Client: The target is a DUF402 domain-containing protein from Bacillota.

Target sequence: MVERKFLDRPNWRRVLRKRFYYTYIEDESFCGYIAAVFIDKTREPLIKNMLGRDFCLAKEGYVWLECLPKGGRYCLTTMINEKQEIVQWYFDIIRESGVNNRGIPYFDDMYLDVVVLPPDNILLLDEDELEEALDNKDITKEDYEMAYNEAKRIMEDIDVEKLTSFSKKYFEIIKSLAK

Starting minibinder: VVDFDEGFDPEDRPLVARARRLYRQARELDEDDRRAKALRRRAQALVAERGIEPDEVYDDDDDDRRVEYARLRR

Consultant: All structures and binding outcomes here are computed from modeled complexes, not measured.

Client: What does the first trial, Asp59Tyr + Arg65Gln, do?

Consultant: It is predicted to improve binding, and becomes the parent. Binder Arg65 sits near the target's like-charged Arg43, whereas neutral Gln65 hydrogen-bonds to the backbone of target Trp12 and Val15. Tyr59 only grazes target Asn11, so glutamine is the likelier contributor, though neither swap is isolated.

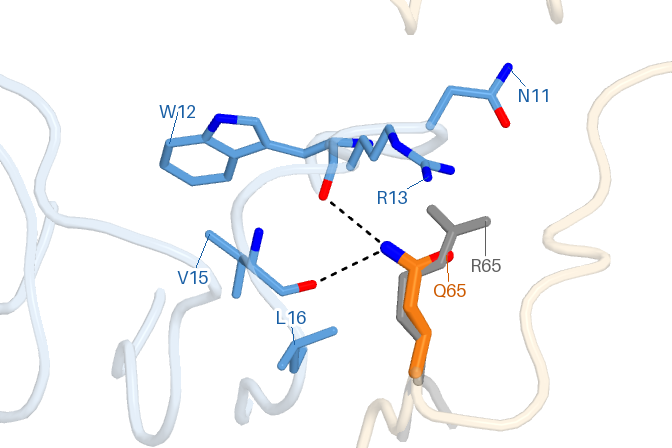
Arg65Gln near target Trp12, Val15 and Leu16, with the old side chain gray, the new orange and target residues blue. These views use one predicted model apiece and draw its polar contacts as dashes; the description keeps to bonds found in a majority of the models.

Client: And Val2Lys + Asp63Thr + Arg66Glu?

Consultant: Predicted binding is about the same, so the parent stays. Binder positions 2 and 63 make no lasting contact. Position 66 pairs with target Leu16 and Lys18 through its backbone, which either side chain allows.

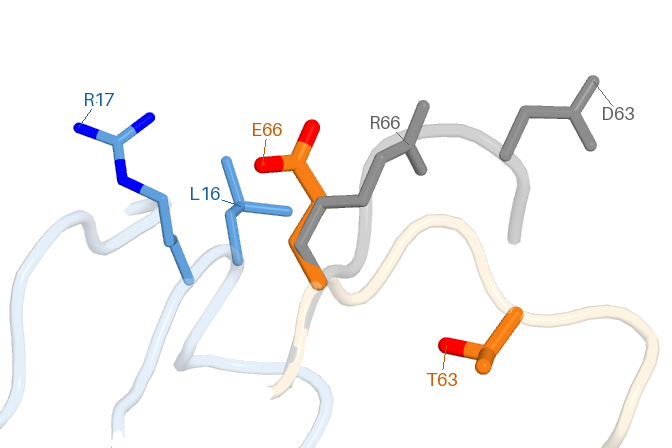
Arg66Glu and Asp63Thr, with target Leu16 and Arg17.

Client: What about Ala45Tyr + Ala48Arg + Gln65Leu?

Consultant: That is predicted to impair binding. Leucine cannot make Gln65's side-chain hydrogen bonds, and Arg48, in the binder's second helix, brings positive charge near target Arg4. Either could hurt. Tyr45 rests against target Met1, as alanine does.

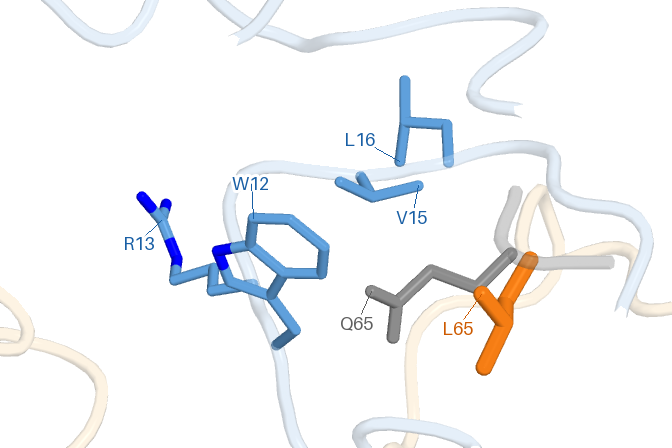
Gln65Leu beside target Trp12, Val15 and Leu16.

Client: How does Gln65Trp + Glu68Val + Leu72Ile fare?

Consultant: The models predict greatly impaired binding. Trp65 finds no stable contact, while Val68 keeps its strand pairing. Binder Leu72 nestles among target Tyr21, Ile174, Leu177 and Ala178; isoleucine loses Ile174, Ala178 and the backbone hydrogen bonds to target Tyr22 and Thr23. Its earlier branch point may fit poorly.

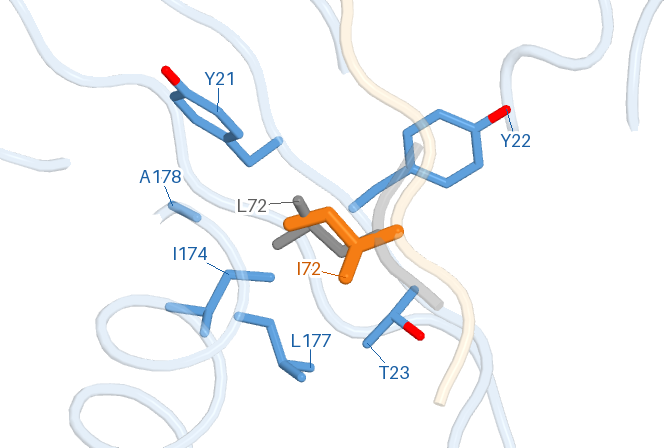
Leu72Ile among target Tyr21, Ile174, Leu177 and Ala178.

Client: Pro10Ala + Arg66Glu + Arg73Pro?

Consultant: Binding is predicted to hold steady. Binder position 10 is off the interface, 73 only brushes the target, and Glu66 preserves the backbone pairing.

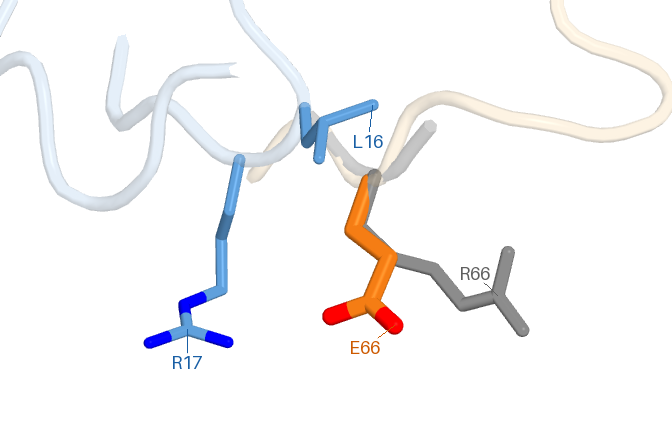
Arg66Glu alongside target Leu16 and Arg17.

Client: What happens with Arg41Gln + Ala48Val + Glu68Tyr?

Consultant: This trial is predicted to impair binding severely. Gln41 trades packing on target Tyr111 for hydrogen bonds to it and Met1, Val48 still touches Met1, and Tyr68 stays paired, so the contacts explain little. Removing Glu68's negative charge near target Lys18 and Arg19 might matter.

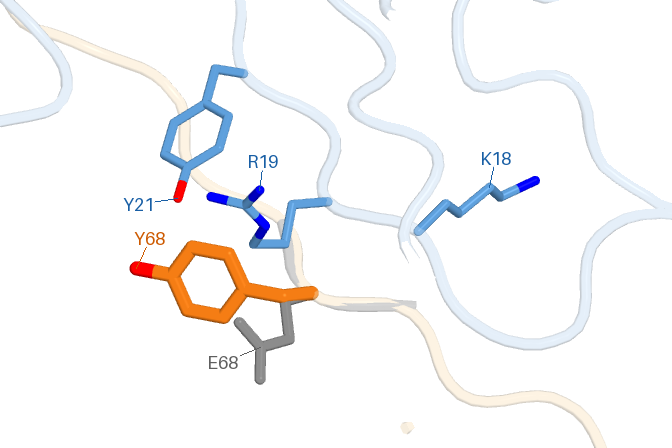
Glu68Tyr with target Lys18, Arg19 and Tyr21.

Client: And Ala45Gly + Arg71Lys + Leu72Glu?

Consultant: Expect impaired binding. Gly45 nearly loses target Met1, and Lys71 gives up arginine's contacts with target Tyr22 and Tyr33. Glu72 abandons leucine's hydrophobic patch, plausibly a poor home for a charge.

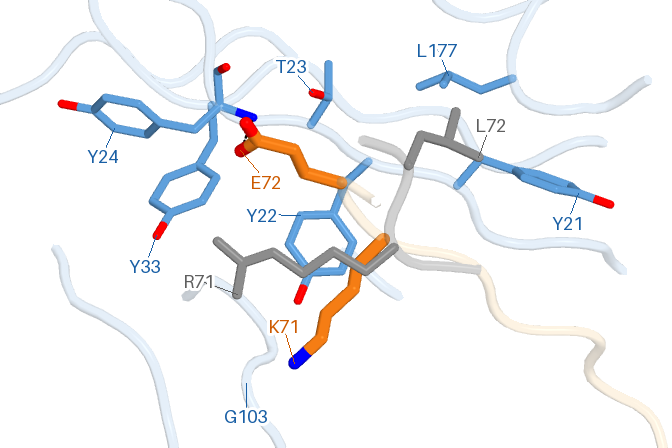
Leu72Glu and Arg71Lys near target Tyr21, Tyr22, Tyr33 and Leu177.

Client: How about Gln65Leu + Leu72Tyr?

Consultant: The pair is predicted to impair binding. Leu65 again lacks glutamine's hydrogen bonds. Tyr72 keeps target Tyr22 and Leu177 but loses Tyr21, Thr23, Ile174 and Ala178, suggesting that this patch selects for shape as well as hydrophobicity.

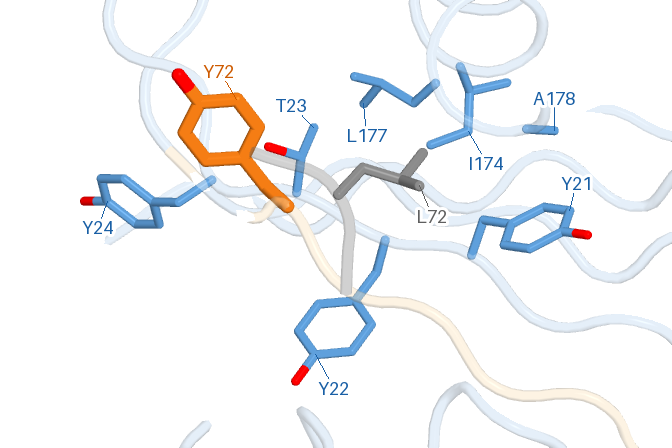
Leu72Tyr with target Tyr21, Tyr22, Ile174, Leu177 and Ala178.

Client: Arg27Asp + Arg41Val + Glu68Trp?

Consultant: Here the prediction is sharply impaired binding. Trp68 lies against target Phe20 and Ile104 but loses the backbone pairing with Lys18 and Phe20, probably a costly exchange. Val41 shifts from target Tyr111 to Met1 and Glu3. Asp27 engages target Arg13, while binder Glu28 loses its salt bridge there.

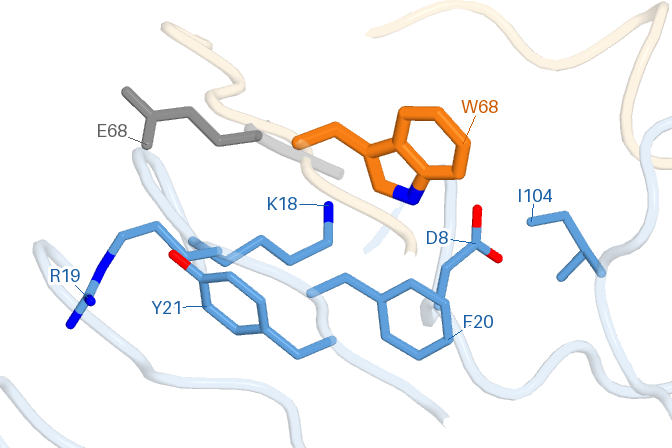
Glu68Trp near target Lys18, Arg19, Phe20 and Ile104.

Client: What does Asp64Gly + Arg66Glu give?

Consultant: Essentially unchanged predicted binding. Binder loop position 64 only skims target Leu16 either way, and Glu66 keeps arginine's backbone bonds and its contact with target Arg17.

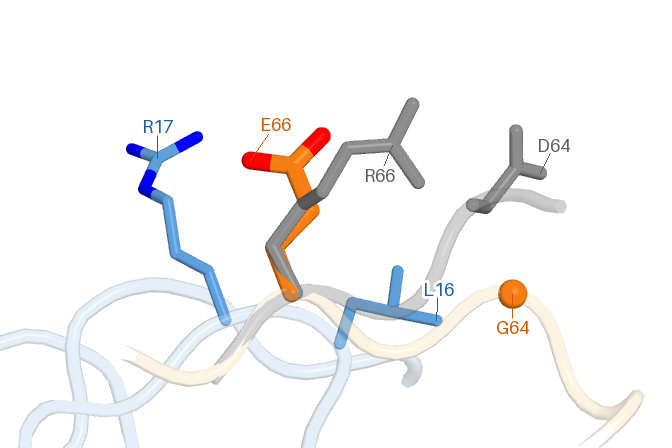
Arg66Glu and Asp64Gly next to target Leu16 and Arg17.

Client: And Arg41Glu + Gln44Asp + Asp62Gly?

Consultant: These swaps are predicted to impair binding drastically, and the models settle on no reliable arrangement. In the parent, Arg41 leans on target Tyr111, Gln44 hydrogen-bonds to the backbone of target Val2 and Arg4, and Asp62 is peripheral. New acids near target Glu3 may be repelled, but that remains conjecture.

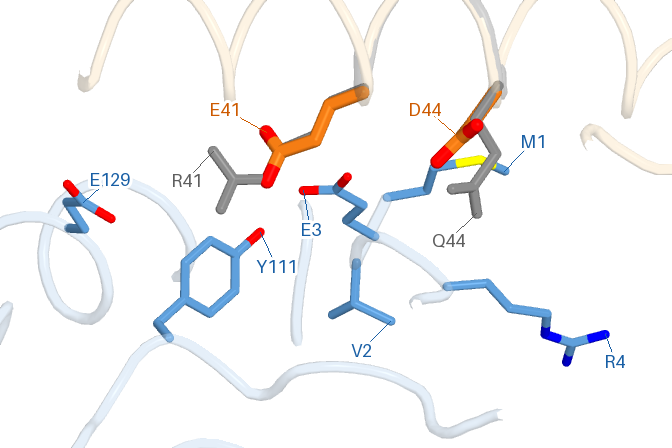
Gln44Asp and Arg41Glu laid onto the parent's pose, with target Met1 through Arg4, Tyr111 and Glu129.

Client: What of Glu31Phe + Tyr59Glu?

Consultant: Predicted binding hardly moves. Phe31 replaces faint contacts with target Arg9 and Trp12 by resting on Lys5. Glu59 grazes target Asn11 just as tyrosine does, suggesting the ring is dispensable.

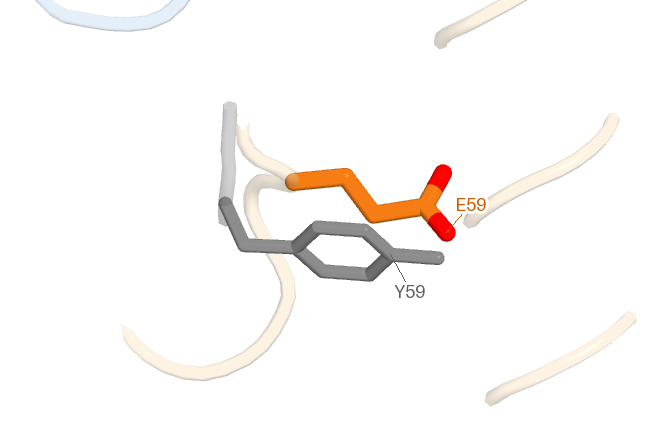
Tyr59Glu, with no target residue close enough to draw.

Client: Gln44Arg + Gln65Arg?

Consultant: Together they are predicted to impair binding. Arg44 gains a salt bridge to target Asp108, but approaches the like-charged Arg4 and loses the hydrogen bond to its backbone. Restoring Arg65 forfeits glutamine's bonds to target Trp12 and Val15.

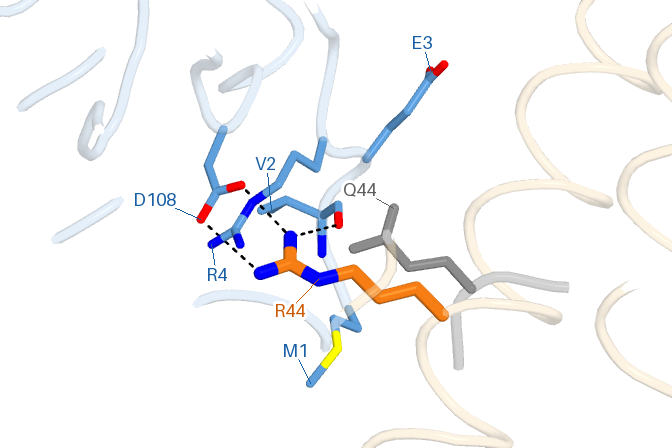
Gln44Arg with target Met1 through Arg4 and Asp108.

Client: How does Glu28Asn + Ala45Gln + Glu53Arg do?

Consultant: It is predicted to impair binding heavily. Binder Glu28 and Glu53 lose their salt bridges to target Arg13 and Arg4 respectively, while Gln45 still touches target Met1. Removing acids that face arginines is a plausible cause, though the swaps cannot be separated.

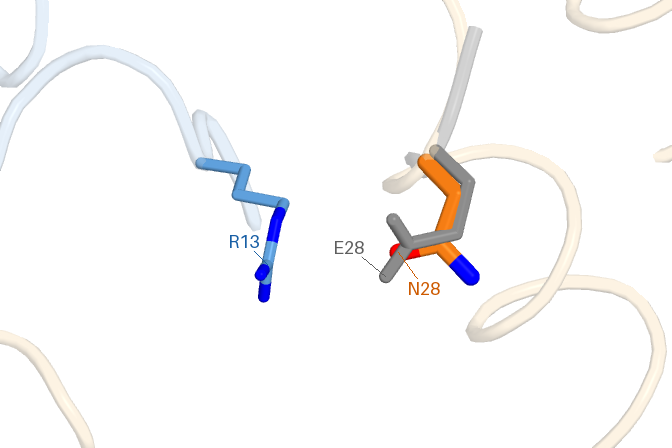
Glu28Asn beside target Arg13.

Client: And Arg13Leu + Tyr23Val + Arg66Glu on the binder?

Consultant: This combination is predicted to improve binding, and becomes the parent. Val23, in the first helix, settles against target Asn11, which tyrosine hardly reaches. Binder Arg27 and Glu31 gain hydrogen bonds to target Asn11 and Trp12, though Glu53's salt bridge and some Gln44 contacts disappear. Leu13 makes no steady contact, and Glu66 pairs as before. Since earlier trials containing Arg66Glu are neutral, the helix swaps seem likelier contributors.

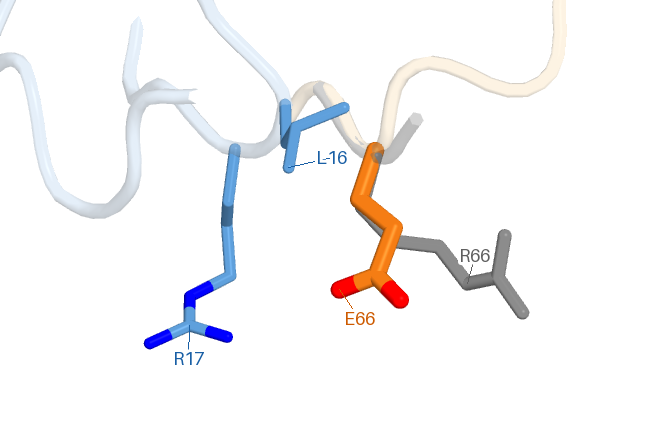
Arg66Glu against target Leu16 and Arg17.

Client: What about Gly7Asn + Arg74Gln?

Consultant: No real change in binding is predicted, so the parent stays. Asn7 just reaches target Asn101 and Arg102. Gln74 exchanges arginine's contacts with target Tyr24 and Ile25 for Leu177, apparently an even trade.

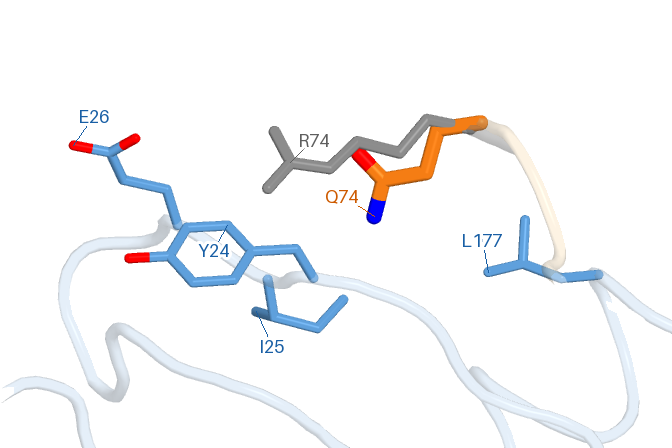
Arg74Gln near target Tyr24, Ile25 and Leu177.

Client: Which design is best overall?

Consultant: The one carrying Arg13Leu + Tyr23Val + Asp59Tyr + Arg65Gln + Arg66Glu. It is predicted to improve binding over the start, with a confidently modeled interface.

Final sequence: VVDFDEGFDPEDLPLVARARRLVRQARELDEDDRRAKALRRRAQALVAERGIEPDEVYYDDDDDQEVEYARLRR

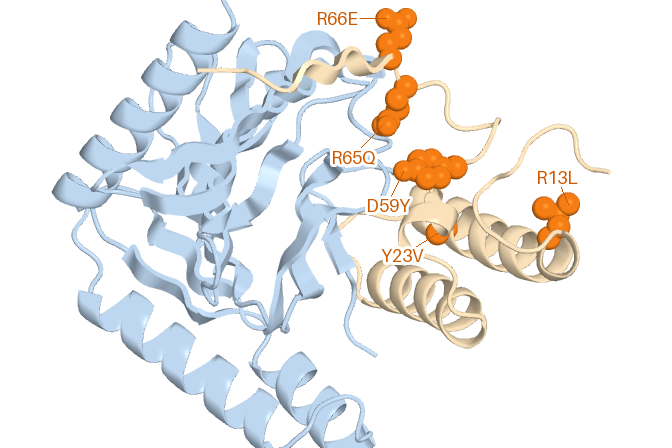
The final complex, target pale blue and binder pale orange, with side chains that differ from the start as orange spheres.

Client: So what does this target want from a binder?

Consultant: Every trial combines swaps, so individual preferences are inferences. The predictions favor a binder strand, residues 66 to 71, whose backbone pairs with the target's strand from Leu16 to Tyr22. Along it, 66 accepts either charge, 68 favors glutamate over hydrophobic or aromatic residues, and Tyr69 covers target Phe20 and Ile104. Flanking the strand, they favor glutamine at 65 for hydrogen bonds to the target's backbone, and leucine at 72 for the patch around target Tyr21 and Leu177.

Elsewhere on the binder, they favor keeping Arg41, Gln44 and small residues at 45 and 48 against the target's N-terminus, with valine at 23 possibly helping beside target Asn11. Charges are best kept complementary: binder Glu28 faces target Arg13, and binder Arg34 and Lys37 face the target's acidic stretch from Asp126 to Glu132. The predictions discourage positive charge near target Arg4, acids at binder 41 and 44 together, and swaps that disturb the strand pairing or Leu72's fit.